The target was the ArnR1-like winged helix-turn-helix domain-containing protein from Metallosphaera.

Target sequence: MKSRRTSIEIVADILEVVSSGSGSKSSVMKNANLSEGLAGKYLDILRSKGLIDYVEGSYKLTEKGRQMLANFREIRKLELRLNELLNSTISQLS

Starting minibinder: SRLERRLERRLLRSPRVRRAMFDYVRRVARIRAALGGEVTDADVDAAFRRAREIVRRFAREEAADQ

The two are predicted to dock like this:
């Protein structure tokens, strides 16, 4: 059963899509799996926070947006490293 | 299960595991602050619950393999 994404997860998905060069609203809707209303809402929020700009017909990451995406990518790496630490820790306890 | 809870407790006592959980919470809180303005106690609690759920899921899967 698919649970609803949090707003943080939606932001991460949008920043990834925009970073890949697919920065139109329709591309965000398709690739981040968002309705038109939600995509418009989040794109407006991200632009107001200075994370994306509308440039030459599409949304692009700002420097602040690139730093935010790097933070999301680091969170994913931390989850993987936590799993590695758990495996190592169990081996030492056994 | 009893084995699951025992494994979870032992994992949570590890300083390396606790440090990784705090690093995770810290980074999530920084992202929340950048998006929402203020980081509340509820935001920190939610991040800790997420990190602890990762540990609990690992302990559950490990116990099932026994």
């Amino acid at each position: 059963m698919k649970s609803r994404r949090t707003s943080i997860e939606i932001v991460a998905d949008i920043l990834e899509v925009v970073s890949s060069g697919s920065g139109s609203k329709s591309s965000v809707m398709k690739n981040a799996n968002l309705s038109e209303g939600l995509a418009g809402k989040y794109l407006d929020i991200l632009r107001s926070k200075g994370l994306i700009d509308y440039v030459e017909g599409s949304y692009k990451l700002t420097e602040k947006g690139r730093q935010m995406l790097a933070n999301f990518r680091e969170i994913r790496k931390l989850e993987l490293r936590l799993n590695e630490l758990l495996n190592s820790t169990i081996s030492q306890l056994s | 299960s009893r084995l699951e809870r025992r494994l979870e407790r032992r994992l949570l006592r590890s300083p390396r595991v606790r440090r990784a959980m705090f690093d995770y919470v810290r980074r999530v809180a920084r992202i929340r602050a950048a998006l929402g303005g203020e980081v509340t106690d509820a935001d920190v609690d939610a991040a800790f619950r997420r990190a602890r759920e990762i540990v609990r899921r690992f302990a559950r899967e490990e116990a099932a393999d026994q």

All structures here were modeled, and every binding outcome is a prediction drawn from those models rather than a measurement.

The first step put valine in place of the binder's Leu35 and glutamine in place of Glu62. Leu35 had rested on the target's Val11, with a backbone hydrogen bond to Lys49, while Glu62 had grazed Ile90. This binder was predicted to bind about as strongly as the starting design, which remained the running best. Val35 only brushed the target's Met68, and Gln62 settled against Ile90, so losses and gains may have canceled.

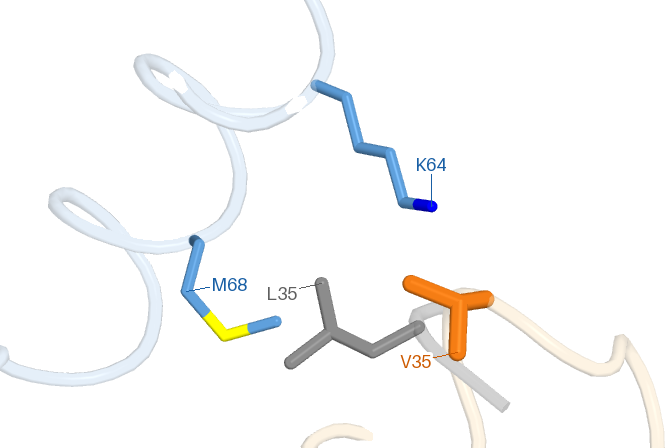
Valine in place of Leu35 near the target's Lys64 and Met68, with the old binder overlaid on the new pose (old side chain gray, new orange, target residues blue). Throughout, dashed lines are the polar contacts of just the one model drawn; the text follows the consensus of the predictions, so the two can differ.

Next came isoleucine in place of Leu11 and phenylalanine in place of Tyr24. Leu11 had touched the target's Leu86, Thr89 and Ile90; Tyr24 had lain against Ile75 and Glu79, hydrogen-bonding to the latter. Following these mutations, predicted binding was far weaker, and both were dropped. The modeled complex was too uncertain to read contacts from. Phenylalanine lacks tyrosine's hydroxyl and isoleucine branches closer to the backbone than leucine, so either could have mattered.

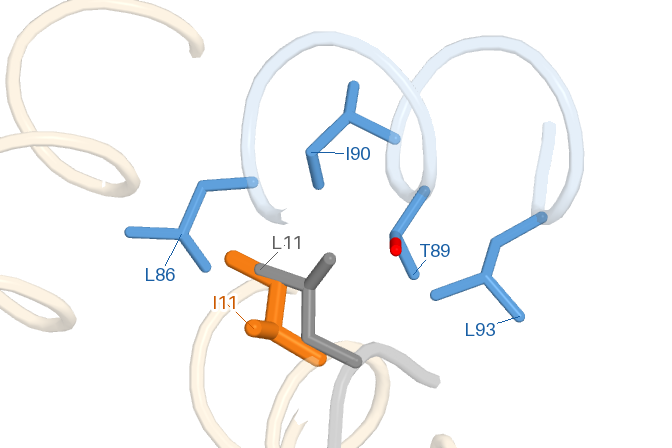
Isoleucine in place of Leu11, with the target's Leu86, Thr89, Ile90 and Leu93.

Histidine then went in place of Phe58, which had sat against the target's Leu86, Asn87 and Ile90 from the binder's third helix. Predicted affinity increased, making this the running best. His58 kept Leu86 and Ile90, reached Asn83 and hydrogen-bonded to Asn87. A ring that can both pack and hydrogen-bond probably suited this mix of greasy and polar side chains.

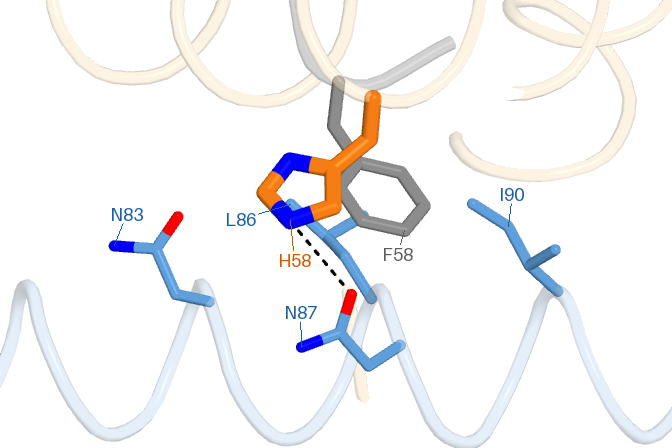
Histidine in place of Phe58, with the target's Asn83, Leu86, Asn87 and Ile90.

The following step put leucine in place of Glu8, which had no lasting target contact, and phenylalanine in place of His58, the partner of the target's Asn87. This binder was predicted to bind more weakly than the running best and was set aside. Leu8 also stayed off the target, while Phe58 packed without a hydrogen bond. That loss was the likelier cause, given the previous step.

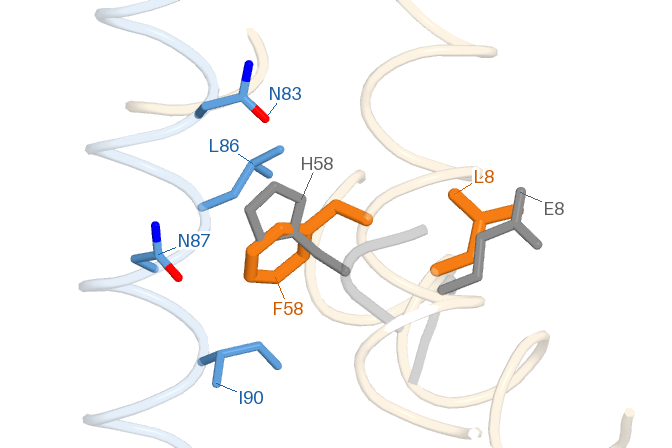
Phenylalanine in place of His58 and leucine in place of Glu8, with the target's Asn83, Leu86, Asn87 and Ile90.

On the second helix, valine went in place of Ile31 and tryptophan in place of Leu35. Ile31 had touched the target's Met68, Asn71, Phe72 and Ile75; Leu35 had met Met68 and made its backbone bond to Lys49. With these mutations, modeled binding grew stronger, and both were carried forward. Val31 gave up Met68, but Trp35 kept the backbone bond and spread across the target's Ile8, Val11, Ile45, Leu46, Lys49 and Leu51. The large ring plausibly filled a hydrophobic pocket that leucine could not, though valine's share was not separated out.

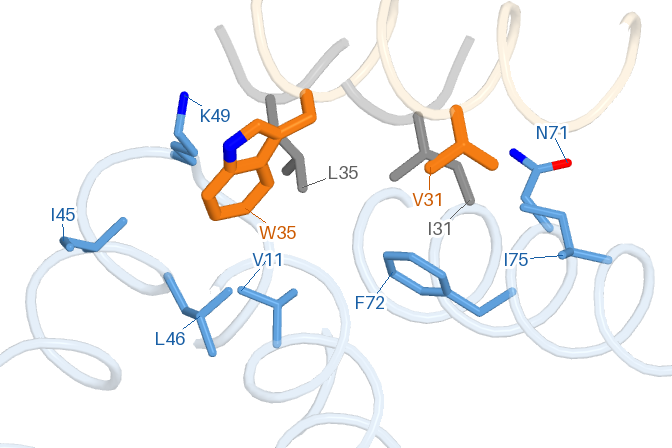
Tryptophan in place of Leu35 and valine in place of Ile31, with the target's Val11, Ile45, Leu46, Lys49, Asn71, Phe72 and Ile75.

Arginine was then tried in place of Trp35, the occupant of that pocket. Predicted affinity fell, so tryptophan stayed. The binder adopted a different pose, with Arg35 making no stable contact. A positive charge was probably a poor match for hydrophobic walls bordered by the target's Lys49.

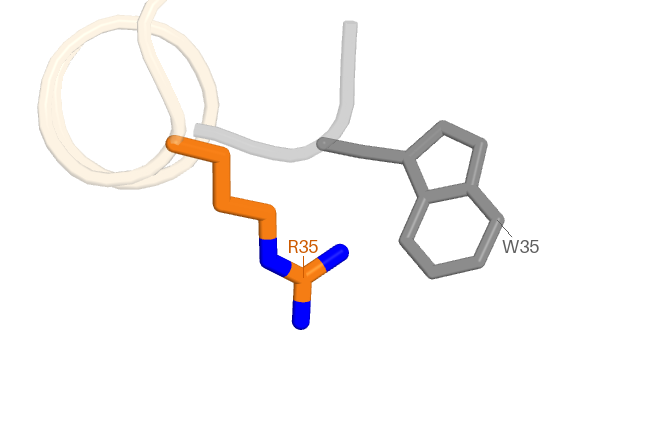
Arginine in place of Trp35, with the old binder overlaid on the new pose and no target residue near enough to draw.

Another step put glutamate in place of Arg16, which had leaned on the target's Leu85. This binder was expected to bind about as strongly as the running best, which was retained. Glu16 leaned on Leu85 too, suggesting that the contact depended more on the side chain's carbon stem than on its charge.

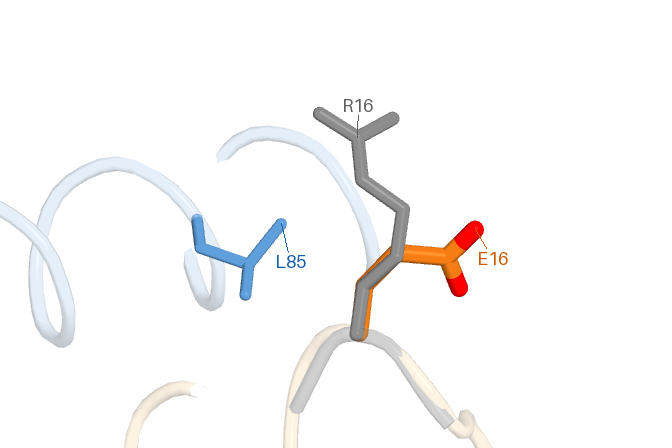
Glutamate in place of Arg16, beside the target's Leu85.

Next, glutamate went in place of Asp23 and leucine in place of Arg27. Asp23 had skimmed the target's Leu78; Arg27 had hydrogen-bonded to Asn71 and lain along Glu74, Ile75 and Leu78. Following these mutations, the binder was predicted to bind more weakly, and neither was kept. Glu23 packed against Leu78, but Leu27 held only Glu74 and Ile75. Losing arginine's reach, hydrogen bond and positive charge near Glu74 may have been the cost.

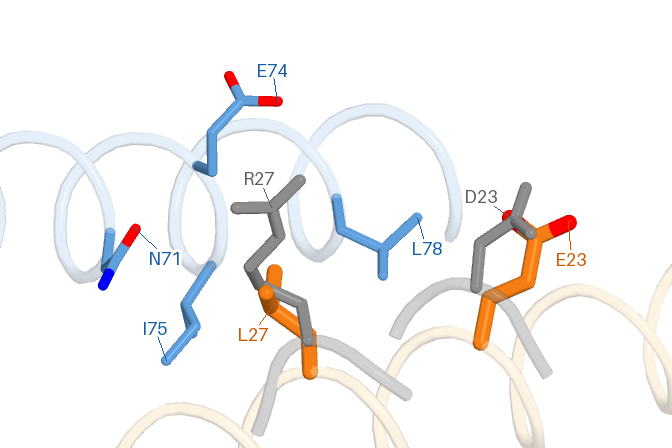
Leucine in place of Arg27 and glutamate in place of Asp23, with the target's Asn71, Glu74, Ile75 and Leu78.

Tryptophan in place of Tyr24 came with aspartate in place of Arg27. The tyrosine had covered the target's Ile75 and Glu79, and the arginine had stretched from Asn71 to Leu78. Predicted affinity dropped sharply, and the pair was discarded. Trp24 added contact with Leu78, while Asp27 lost the Asn71 bond and brought a negative charge close to the target's Glu74. Repulsion was a likely contributor, although the tryptophan could not be cleared.

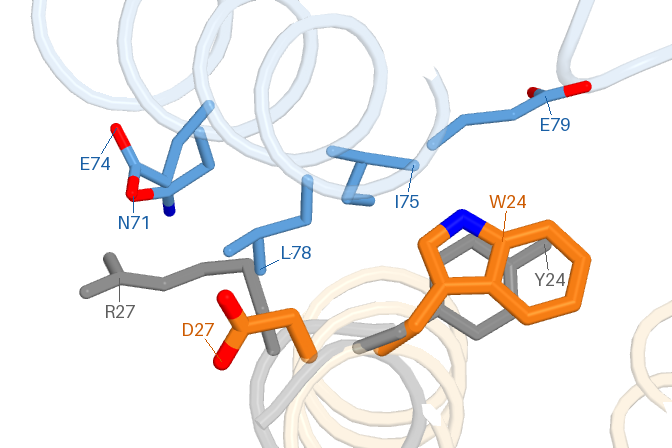
Aspartate in place of Arg27 and tryptophan in place of Tyr24, with the target's Asn71, Glu74, Ile75, Leu78 and Glu79.

Then came histidine in place of Tyr24, on the target's Ile75 and Glu79, and methionine in place of Arg50, which had only just reached Glu79. This binder was predicted to bind more weakly than the running best and went no further. His24 touched Leu78 and Glu79 but left Ile75, and Met50 found no regular partner. Less cover for Ile75 or the loss of a positive charge near Glu79 could explain it.

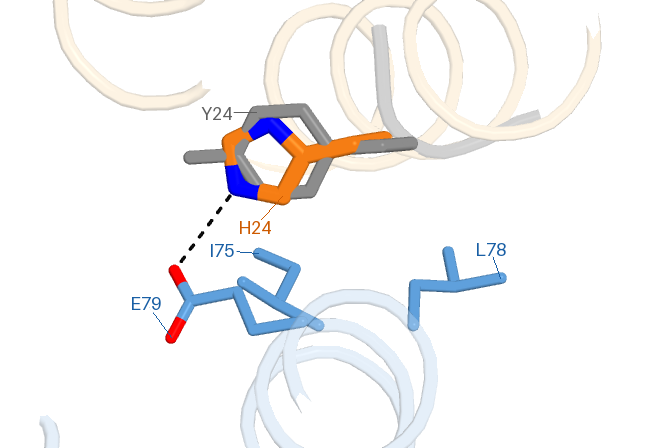
Histidine in place of Tyr24, with the target's Ile75, Leu78 and Glu79.

The next step put histidine in place of Val31 and isoleucine in place of His58. Val31 had nestled against the target's Asn71, Phe72 and Ile75, and His58 had hydrogen-bonded to Asn83 and Asn87. Afterward, modeled binding was much weaker, so the running best stood. The pose changed, and neither new residue held on to the target. A bulkier polar ring at 31 and the missing hydrogen bonds at 58 may both have unsettled it.

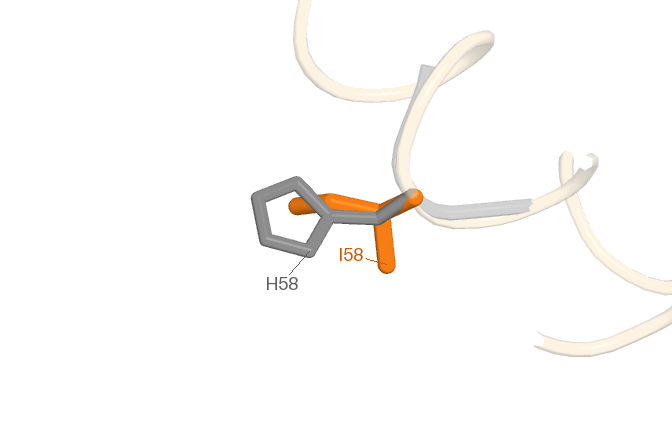
Isoleucine in place of His58, with the old binder overlaid on the new pose and no target residue near enough to draw.

Histidine then went in place of Leu11, and leucine in place of Ala34. Leu11 had touched the target's Leu86, Thr89, Ile90 and Leu93, whereas Ala34 had scarcely met Met68. Predicted affinity rose, and this became the running best. His11 retained only Leu86, but Leu34 packed against Gln67 and Met68 and made a backbone hydrogen bond to Lys64. The binder's Arg30 also gained a hydrogen bond to the target's Gln67. A firmer grip here may have outweighed contacts lost elsewhere, though neither mutation was tested alone.

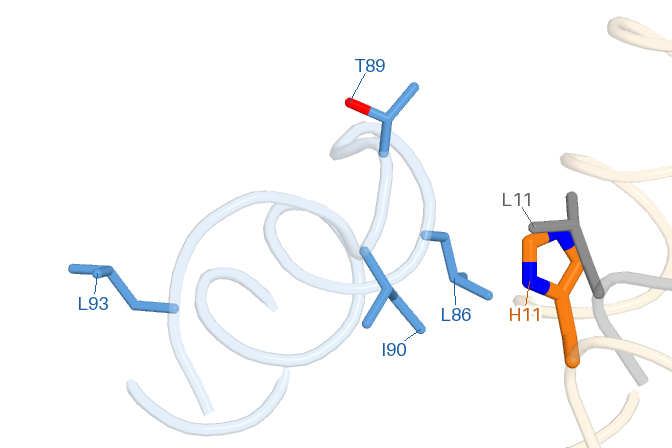
Histidine in place of Leu11, with the target's Leu86, Thr89, Ile90 and Leu93.

Isoleucine was tried in place of Leu7, a first-helix residue with no persistent target contact. This binder was predicted to bind about as strongly as the running best, so leucine stayed. Ile7 likewise remained outside the interface, which probably explained the indifference.

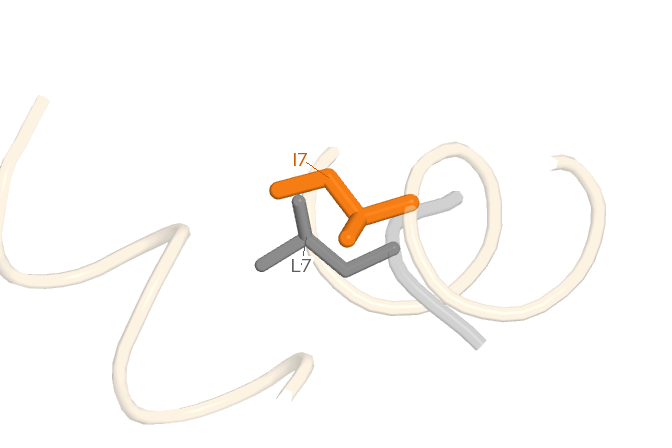
Isoleucine in place of Leu7, with no target residue near enough to draw.

Glutamate was next put in place of Asp23, which by now rested on the target's Leu78. Following this mutation, expected binding was about as strong as before, and aspartate was kept. Glu23 made the same contact with the same charge. That pointed to Leu27 as the likelier problem in their earlier pairing.

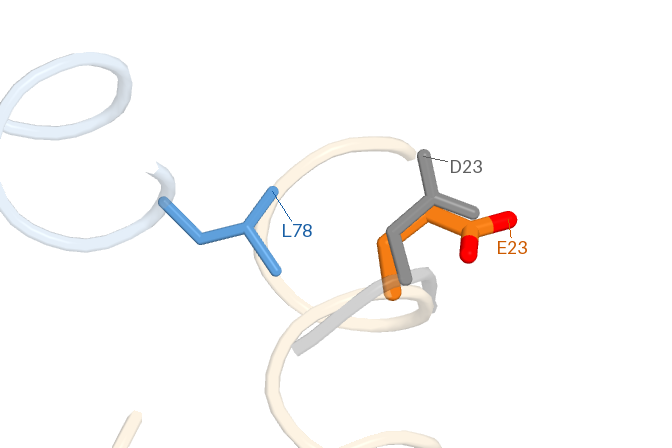
Glutamate in place of Asp23, beside the target's Leu78.

A further step put leucine in place of Trp35 and phenylalanine in place of His58. Trp35 had filled the target's pocket around Val11 and Leu46, and His58 had hydrogen-bonded to Asn87 and the backbone of Leu86. Predicted affinity decreased, and neither reversion was adopted. Leu35 had just Met68 and the backbone bond to Lys49, while Phe58 offered packing alone. The emptier pocket and the lost histidine bonds probably both counted.

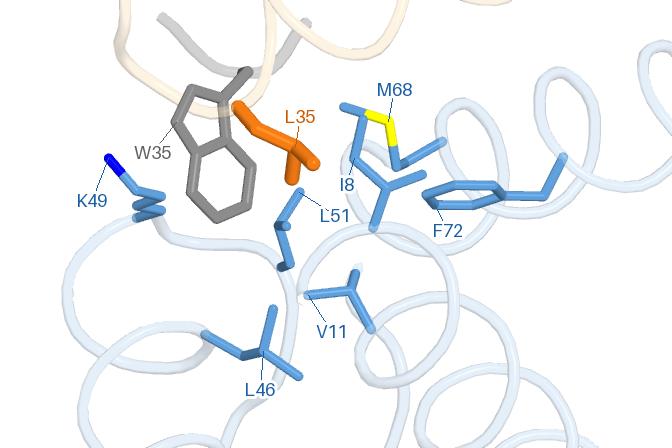
Leucine in place of Trp35, with target residues including Val11, Leu46, Lys49, Leu51 and Met68.

Methionine in place of His11 was paired with valine in place of His58. Both histidines had touched the target's Leu86, and His58 had also bonded to Asn87. This binder was predicted to bind more weakly than the running best and was passed over. Met11 added Ile90, but Val58 touched only Leu86. The extra packing apparently could not make up for histidine's hydrogen bonds.

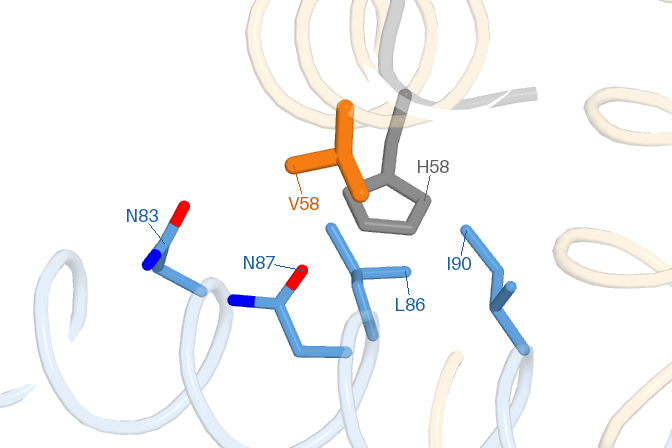
Valine in place of His58, with the target's Asn83, Leu86, Asn87 and Ile90.

Isoleucine then went in place of His11, again with valine in place of His58, replacing the same neighbors of the target's Leu86. With this pair, predicted binding was far weaker, and both histidines stayed. Each new residue touched Leu86 and Ile90, without hydrogen bonds. Only position 11 differed from the previous variant, so isoleucine seemed worse there than methionine. The contacts did not explain why, though isoleucine is stiffer and less suited to a helix.

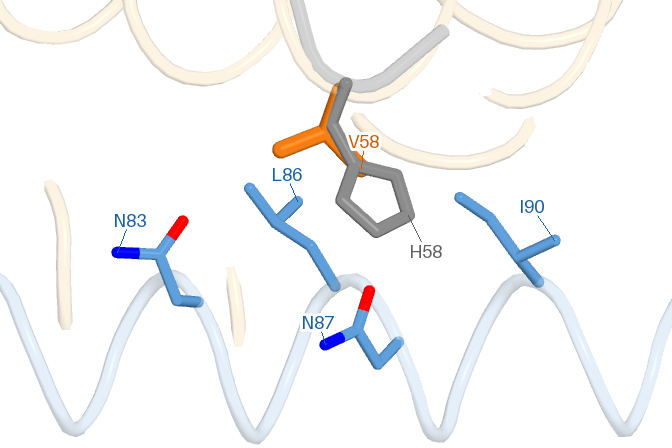
Valine in place of His58, with the target's Asn83, Leu86, Asn87 and Ile90.

Valine was put in place of Asp23, on the target's Leu78, and isoleucine in place of His58, at Leu86 and Asn87. Predicted affinity fell steeply, and both were rejected. Val23 kept Leu78, while Ile58 touched only Leu86. Losing the hydrogen bonds at 58 was again a likely cause, perhaps compounded by valine's weak preference for helices.

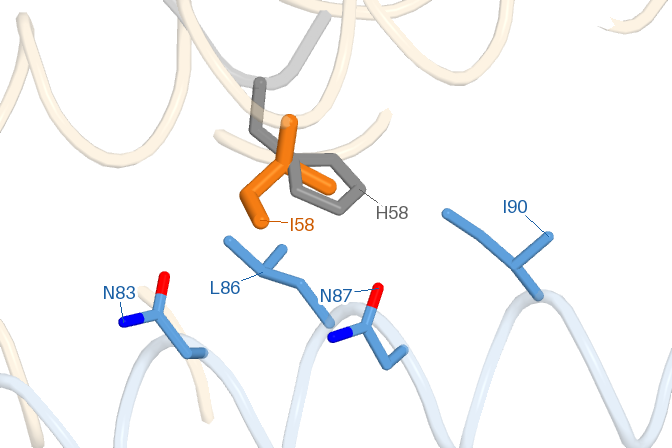
Isoleucine in place of His58, with the target's Asn83, Leu86, Asn87 and Ile90.

The overall best carried His11, Val31, Leu34, Trp35 and His58. It was predicted to bind far more strongly than the starting design, with a confidently modeled interface.

Final binder: SRLERRLERRHLRSPRVRRAMFDYVRRVARVRALWGGEVTDADVDAAFRRAREIVRRHAREEAADQ

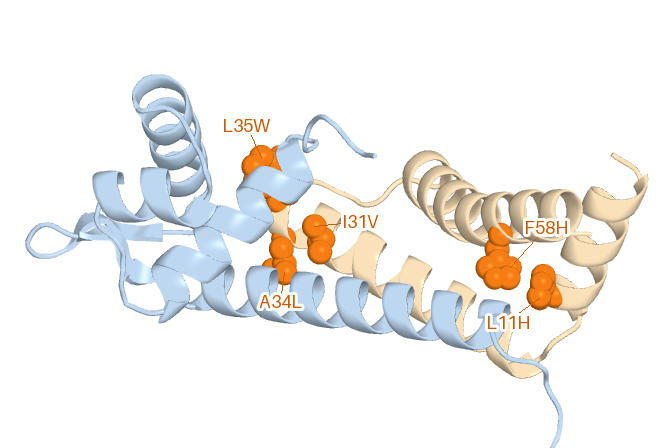
The final complex, with the target pale blue, the binder pale orange and side chains that differ from the start as orange spheres.

The predictions favored a binder anchored at both ends of the target's long helical face. At one end, they favored a large aromatic at binder position 35, filling the pocket of the target's Val11, Ile45, Leu46, Leu51 and Met68, with Val31 and Leu34 packed nearby. At the other, they favored histidine at 58, which could pack on the target's Leu86 and hydrogen-bond to Asn87. In between, the best design kept Tyr24 over the target's Ile75 and Glu79, and a long, positive Arg27 by Asn71 and Glu74, though both were only changed alongside other mutations. The binder's Met21, Val28, Ile54 and Val55 supplied hydrophobic contacts with the target's Ile75, Leu82 and Leu86.

Binder positions 7, 16 and 23 tolerated the single mutations tried. The predictions disfavored arginine at 35 and purely hydrophobic residues at 58, and, on evidence from paired mutations, a negative charge at 27 and isoleucine at 11.